# Designing a nanobody against a DUF4440 protein

The target is a DUF4440 domain-containing protein from bdelloid rotifers. The site lies mostly on β-strands and mixes hydrophobic and polar residues.

Target sequence: MSFDIVDKLNREFERGYNNGQVKEAVTTYASDGRLFANDKQVYEGLSQIEKYYTNARAAGNPKVELRTGQVIPCGSDYLVEISQYKINTDGGNYVVVWKKDGGQWKKIIDIFN

The binder is a 123-residue nanobody, with three variable loops (CDR1 to CDR3) on a supporting framework.

Starting binder: EVQLVESGGGLVQPGGSLRLSCAASGFTFSRYYMSWVRQAPGKGLEWIGVIRSNGQAAYNPSLKSLVTISRDNSKNTLYLQMNSLRAEDTATYYCARLGFYYGSFYGPGMTIWGQGTTVTVSS

A model of the two together, with the target as the first chain:
Amino acid sequence: MSFDIVDKLNREFERGYNNGQVKEAVTTYASDGRLFANDKQVYEGLSQIEKYYTNARAAGNPKVELRTGQVIPCGSDYLVEISQYKINTDGGNYVVVWKKDGGQWKKIIDIFN
Amino acid sequence: EVQLVESGGGLVQPGGSLRLSCAASGFTFSRYYMSWVRQAPGKGLEWIGVIRSNGQAAYNPSLKSLVTISRDNSKNTLYLQMNSLRAEDTATYYCARLGFYYGSFYGPGMTIWGQGTTVTVSS
Repeated sequence: MSFDIVDKLNREFERGYNNGQVKEAVTTYASDGRLFANDKQVYEGLSQIEKYYTNARAAGNPKVELRTGQVIPCGSDYLVEISQYKINTDGGNYVVVWKKDGGQWKKIIDIFN
Repeated sequence: EVQLVESGGGLVQPGGSLRLSCAASGFTFSRYYMSWVRQAPGKGLEWIGVIRSNGQAAYNPSLKSLVTISRDNSKNTLYLQMNSLRAEDTATYYCARLGFYYGSFYGPGMTIWGQGTTVTVSS
């Protein structure tokens, strides 16, 4: 159940990102979300996160695959996801913390490589 | 055998501070993301924060000003510093090994939990 919720949201991110619709993909993040990216920088809020992913696509990363691994419920309002991603021939682990707000799950923390 | 052993719990007065430790063994500690989670009596689990292998940490927003997570990879030890403690911070505190980094590999390990250490905040 928690796995299926997160896996569906990961498919939504993939669809948006892989179709060049970065703004749609970024709606999976909370407005106060934080992305701890593979360049060791922290991108805070939707505008900065959108810029990160726009630049990633411009740098030659047009497709991402997310493989949902483990989802750990923490009370009724949080899910901790431990998963893997793949971009072209590269990939790695990531951790996402999802928060339920207003009946919707949004990423508040996303940490990868 | 993978083991996580929390310590440092006890009785503390409101407004006080406490540092919890989590001693890790049986795995390559420096390759894993680690987390602190707590459970107050009669309540569900509450996530506190997660820390990367490199020491960058991210926190539950409701606890951000009260807690600091750190790690010493050379000592295989995870820490939780708690300040300005309140009665509602009374809980059992658990460390957890979440996943691990493998470049392009799929297959994070199963989450492993410690037995917990109890913090009681009472005057």

All structures and outcomes here are computed predictions, not measurements. Numbering runs sequentially along each chain. Each candidate is built from and compared with the reference, the best design so far, and mutations are always in the binder.

## Candidate 1

How are G99→I and Y106→Q predicted to change binding?

Result: They leave it about the same, and the reference stays. In CDR3, I99 grazes target N93, where glycine has no steady contact. Q106 loses tyrosine's backbone hydrogen bond to target Q84. Either the effects are small or they cancel.

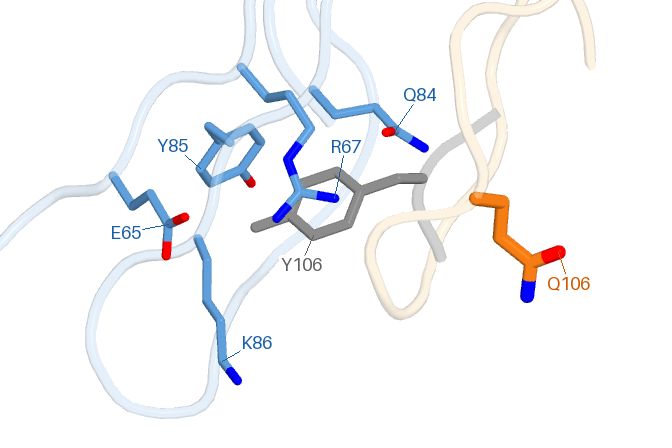
Y106→Q near target R67, Q84 and Y85, with the old side chain gray, the new one orange and target residues blue. These views use one predicted model apiece and draw its polar contacts as dashes; a bond that most other predictions lack is treated as absent in the text.

## Candidate 2

Can the R52→Q variant out-bind the reference?

Result: No, it is predicted to fall short. R52 in CDR2 rests against target I111 and hydrogen-bonds to the backbone of target F112 and N113. With glutamine, no reliable binding arrangement emerges. Arginine's reach and hydrogen-bond donors probably outweigh any repulsion from nearby target K40.

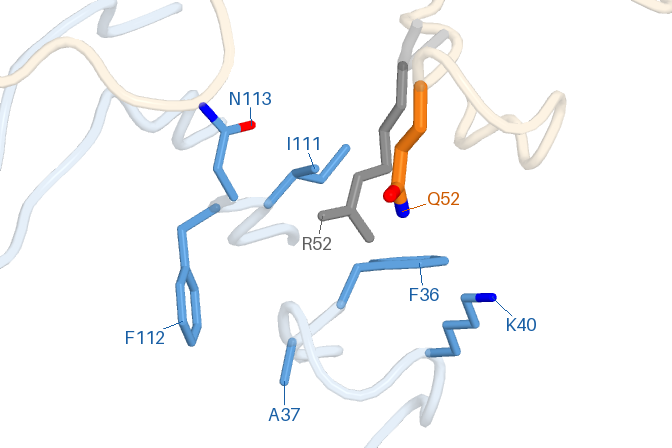
R52→Q near target K40, I111, F112 and N113.

## Candidate 3

If we introduce R52→Q and G107→E, should we expect the binder to improve?

Result: No, expect a decline. Glutamate replaces a CDR3 glycine that only brushes target Q84, and it does not make up for the missing arginine. Again the binder cannot be placed with confidence.

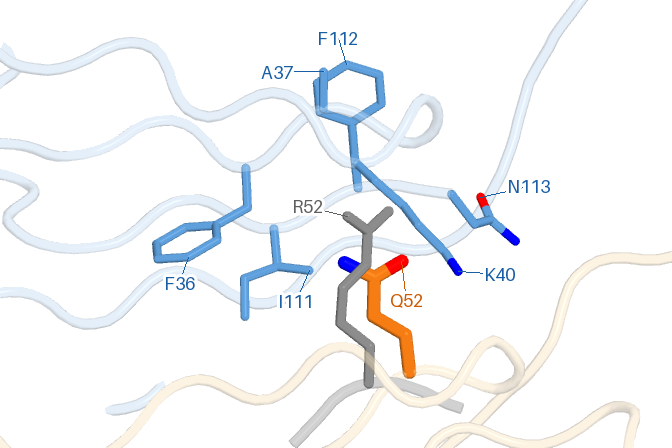
R52→Q beside target F36, I111 and F112.

## Candidate 4

Is combining R52→Q, G99→A and Y106→F deleterious to binding?

Result: Yes, it is predicted to be strongly deleterious. Losing R52's bonds to the target backbone probably contributes. The modelled complex is too uncertain to show what the two CDR3 mutations add.

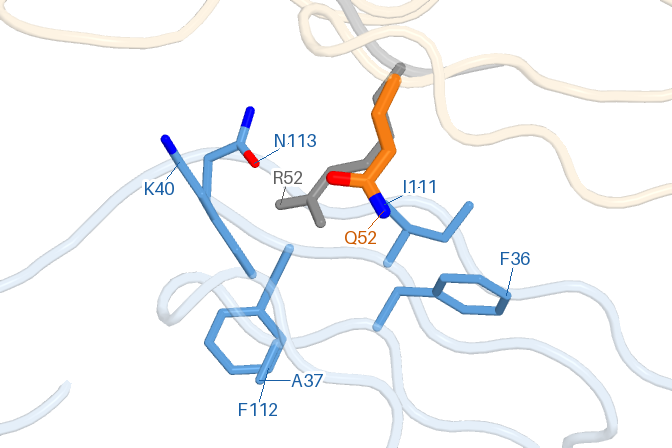
R52→Q with target A37, I111 and N113.

## Candidate 5

What does L98→G do to binding?

Result: It erodes predicted binding. This CDR3 leucine lightly touches target I82, while glycine holds no steady contact. Binder Y33 also leaves target I111, and binder R52 loses its bond to target N113, so leucine may help position other interface residues.

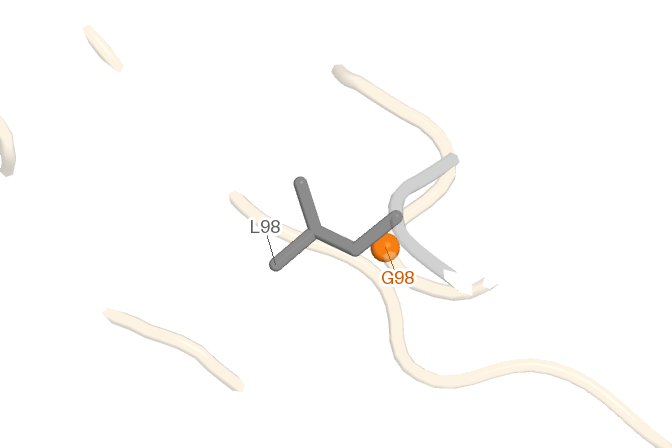
L98→G, with the old binder laid onto the new pose.

## Candidate 6

Can the F100→Y variant out-bind the reference?

Result: Yes, it is predicted to, and it becomes the reference. The added hydroxyl extends this CDR3 ring, which now grazes target N113 as well as N93. The benefit may be indirect, as binder Q56 settles against target F36 and binder L98 against target V95.

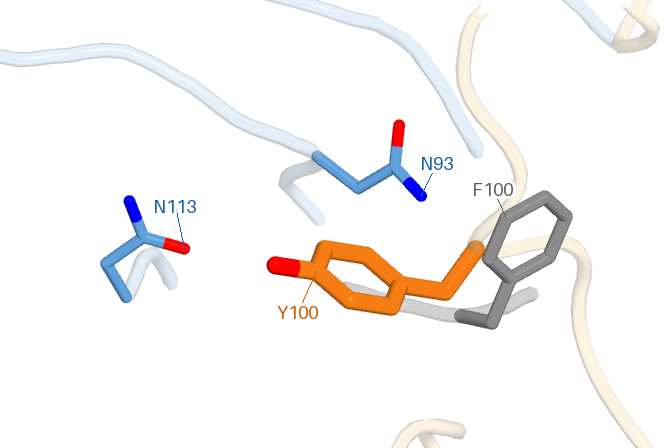
F100→Y near target N93 and N113.

## Candidate 7

If we introduce Y33→F and M110→L, should we expect improvement?

Result: Yes, improvement is expected, and both are carried forward. In CDR1, Y33 lies against target V95 and I111 and hydrogen-bonds to the target's N113 backbone. Lacking the hydroxyl, F33 instead nestles against target I111, F112 and N113. In CDR3, M110 only skims target Q70, whereas L110 forms a backbone hydrogen bond to it and meets hydrophobic target I82.

The whole binder shifts, with framework W47 trading target C74 for V95. Neither mutation can be credited alone.

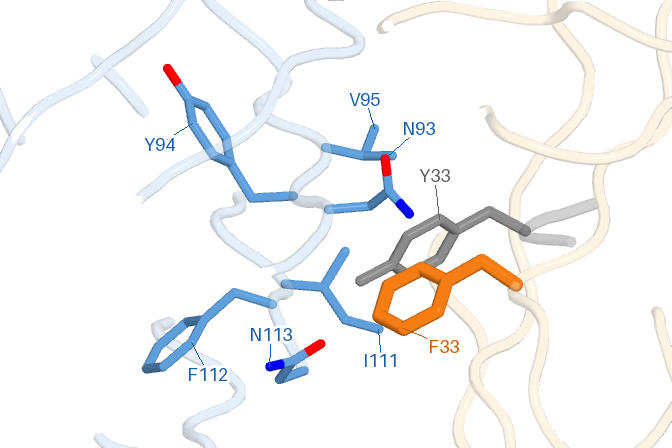
Y33→F near target V95, I111, F112 and N113.

## Candidate 8

Are R52→N and G107→D together deleterious to binding?

Result: Yes, a large loss is predicted. In the reference, R52 hydrogen-bonds to the backbone of target F36, A37, F112 and N113. Asparagine still touches target I111 but makes none of these bonds, probably because it is too short. D107, like glycine, only brushes target Q84.

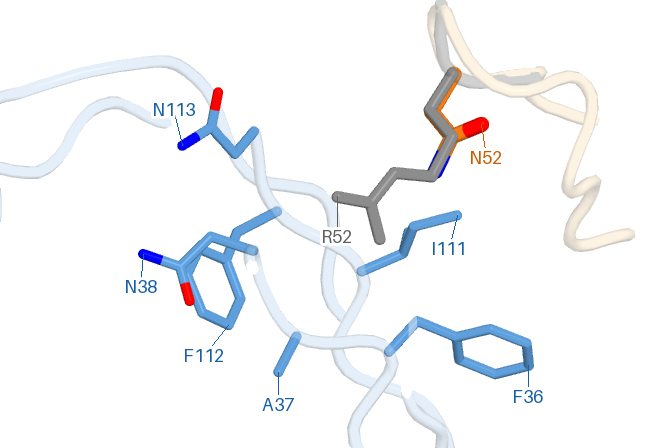
R52→N near target F36, A37, I111 and F112.

## Candidate 9

How do L98→W, F105→Q and G109→M change binding?

Result: They sharply erode predicted binding. In CDR3, F105 spreads across target E65, R67, Q84, Y85 and K86, a patch that glutamine abandons. W98 leaves target I82 for Y94 and V95, while M109 presses on target I82. Losing the aromatic cover is a plausible cause, though added bulk may also matter.

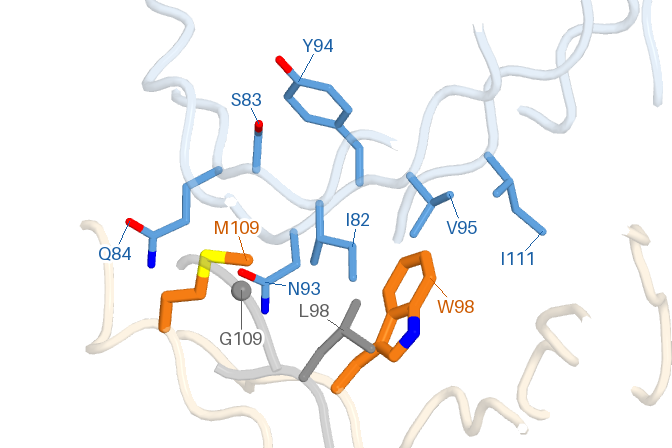
L98→W and G109→M near target I82, N93, Y94 and V95.

## Candidate 10

Can the G109→D variant out-bind the reference?

Result: No, its predicted binding falls short. Glycine skims target Q70 and I82, and aspartate gains a backbone hydrogen bond to Q70. Binder F33 gains contacts too, but binder W47 and A58 lose target V95 and I111, respectively. A charged side chain here may disturb the wider fit.

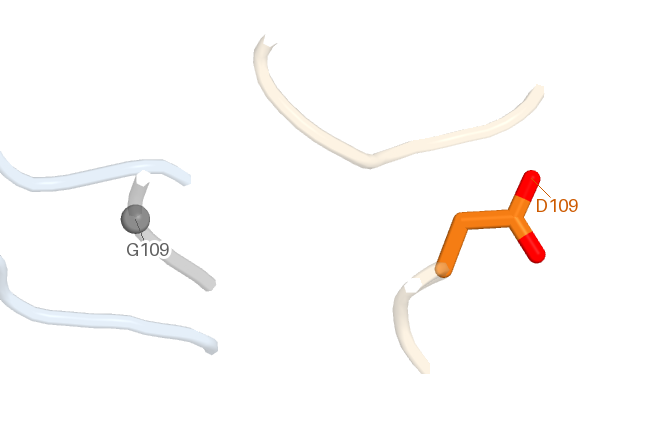
G109→D, with the old binder superimposed on the new pose.

## Candidate 11

Should we expect V50→I to improve the binder?

Result: No, expect a steep decline. This CDR2 valine sits against target V95, and isoleucine also reaches target I111. Meanwhile, binder A58 leaves target I111 and binder W47 leaves target V95, both finding other partners. The extra carbon seems to crowd an already filled hydrophobic patch.

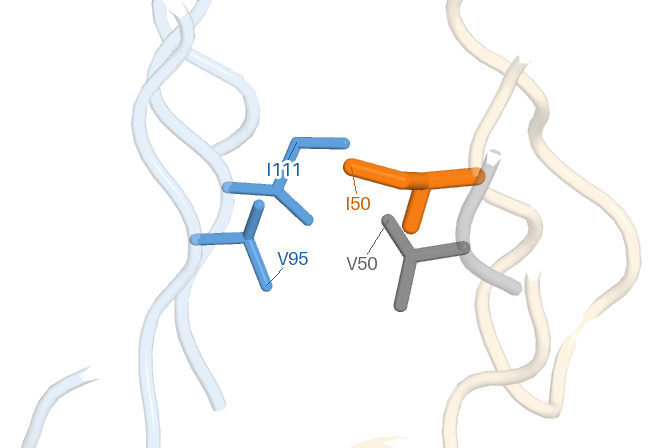
V50→I beside target V95 and I111.

## Candidate 12

Is R52→M deleterious to binding?

Result: Yes, the prediction is strongly unfavorable. Methionine is long and flexible but cannot donate arginine's hydrogen bonds to the target backbone. No dependable pose is found, suggesting that a hydrophobic chain alone is not enough here.

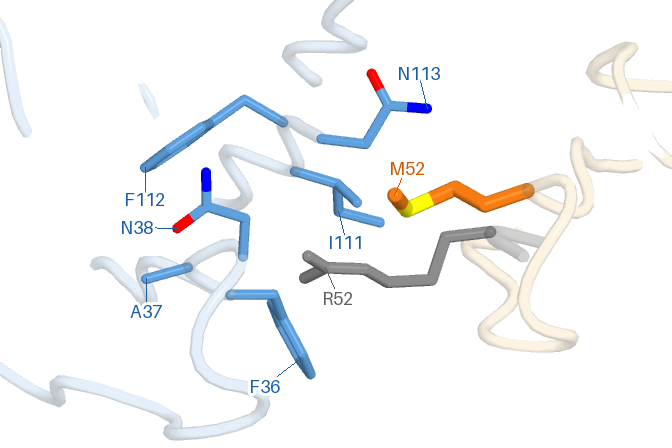
R52→M near target F36, A37, F112 and N113.

## Candidate 13

What effect do L98→F, Y100→F and Y101→S have on binding?

Result: They weaken predicted binding. F98 reaches target V80 and V95, and F100 and S101 form backbone hydrogen bonds to target N93. However, Y101's ring no longer covers target G91 and G92, and binder R52 loses its bond to target F36. These losses may outweigh the gains.

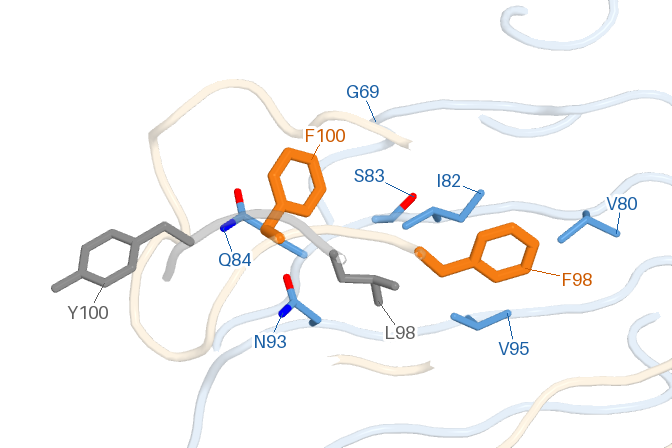
L98→F and Y100→F near target V80, I82, Q84 and N93.

## Candidate 14

Can the P108→H variant out-bind the reference?

Result: No, a tie is predicted, and proline stays. Histidine keeps this CDR3 position against target G69 and Q84 while losing target S83. Either ring appears adequate for this surface.

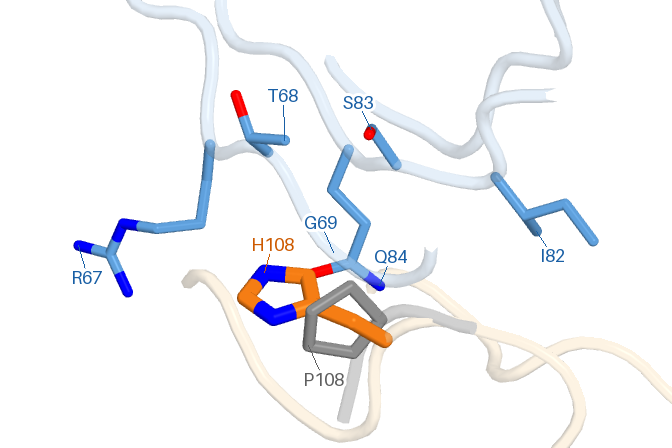
P108→H near target G69, S83 and Q84.

## Candidate 15

If we introduce R31→S, Y100→D and G107→E, should we expect a better binder?

Result: Yes, improvement is expected, and all three join the reference. D100 and E107 turn glancing contacts with target Q84 into backbone hydrogen bonds. Position 31 in CDR1 has no steady contact before or after. A better-seated CDR3 or a more negative overall charge could explain the gain, but no mutation is isolated.

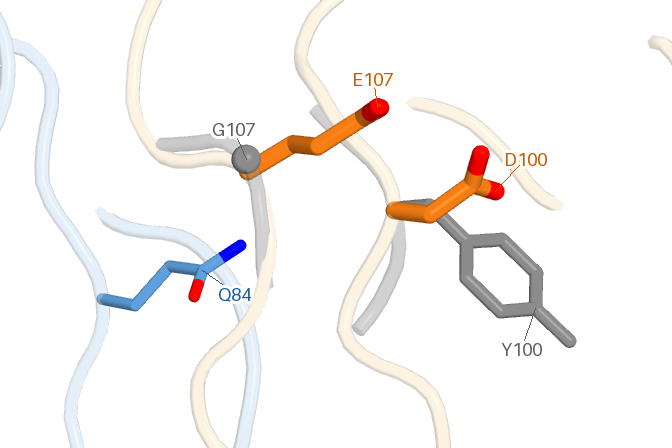
Y100→D and G107→E beside target Q84.

## Candidate 16

Is combining N54→S, L98→I and Y101→T deleterious?

Result: Yes, it is deleterious to modelled binding. S54 in CDR2 draws closer to target K40, and I98 keeps leucine's partners. T101, however, gives up tyrosine's contacts with target Q84, G91 and G92. Binder G99 and D100 also lose backbone hydrogen bonds, suggesting that this stretch of CDR3 loosens.

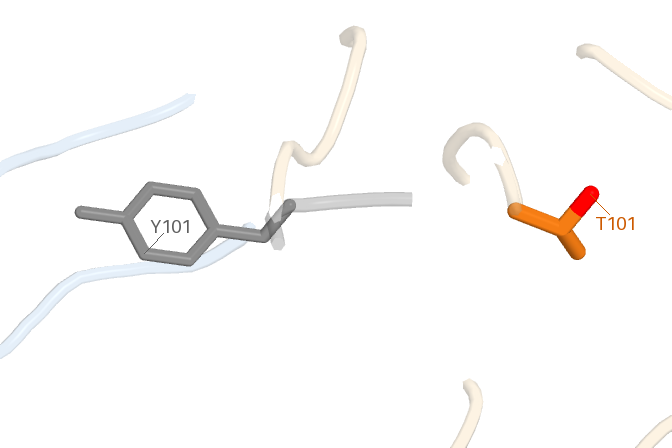
Y101→T, with the old binder overlaid on the new pose.

## Candidate 17

How do R52→Q, Q56→N and F105→W alter binding?

Result: They erode predicted binding. Q52 keeps the bond to target F112 but loses those to target F36 and A37. Also in CDR2, the shorter N56 loses glutamine's bond to the target's K40 backbone. W105, though aromatic, fails to hold phenylalanine's patch. Any of these could contribute.

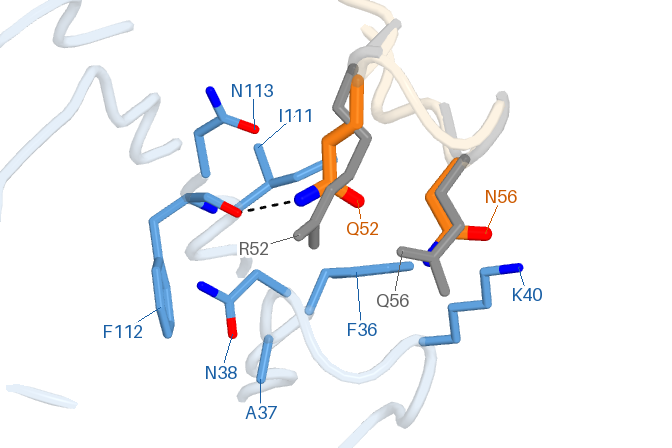
R52→Q and Q56→N near target F36, A37, K40 and F112.

## Candidate 18

Can a variant with E107→G and L110→M out-bind the reference?

Result: No, it is predicted to fall far short. These reversions remove backbone hydrogen bonds to target Q84 and Q70, along with L110's contact with target I82. The binder shifts, and its D100 also loses the bond to target Q84. One or both replaced residues probably help seat CDR3.

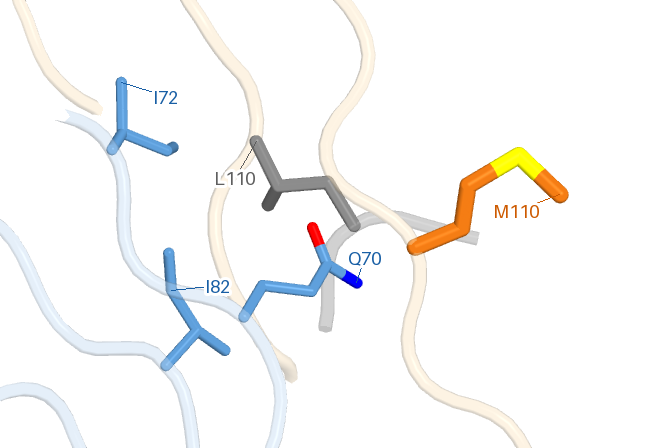
L110→M near target Q70, I72 and I82.

## The final design

Candidate 15 is the best overall, with a confidently modelled interface and far better predicted binding than the start. It carries R31→S, Y33→F, F100→D (by way of tyrosine), G107→E and M110→L.

Final binder: EVQLVESGGGLVQPGGSLRLSCAASGFTFSSYFMSWVRQAPGKGLEWIGVIRSNGQAAYNPSLKSLVTISRDNSKNTLYLQMNSLRAEDTATYYCARLGDYYGSFYEPGLTIWGQGTTVTVSS

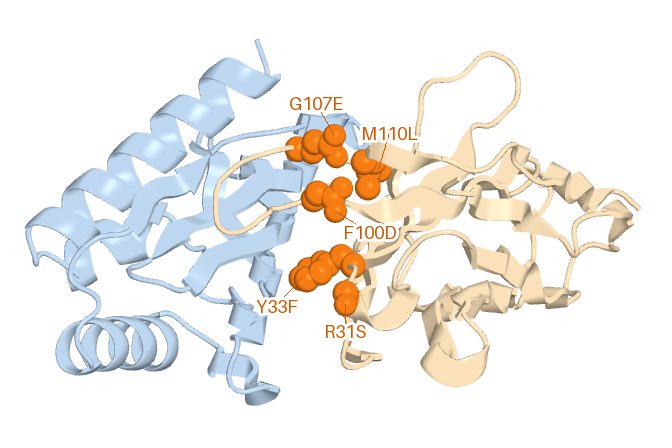
The final complex, with the target pale blue, the binder pale orange and side chains that differ from the start as orange spheres.

## What this target wants

The predictions most clearly favor arginine at binder position 52, where it hydrogen-bonds to the backbone of target F36, A37 and F112, with binder Q56 bonding to target K40 nearby. They also favor a closely fitted nonpolar surface: binder W47, V50, A58 and P61 cover the patch around target V95, V97 and I111, while binder F33 meets target F112.

In CDR3, the favored design has leucines at 98 and 110 against target I82, Y101's ring over target G91 and G92, and F105 across the patch around target R67 and Y85. Binder D100, Y106 and E107 make backbone hydrogen bonds to target Q84. Most of these preferences come from combined mutations and are less certain, and position 108 accepts proline or histidine.

The predictions argue against replacing binder R52, enlarging V50, stripping away L98's side chain or putting aspartate at 109, and more tentatively against replacing Y101 or F105. A new local contact tends not to pay when it unsettles the rest of the interface.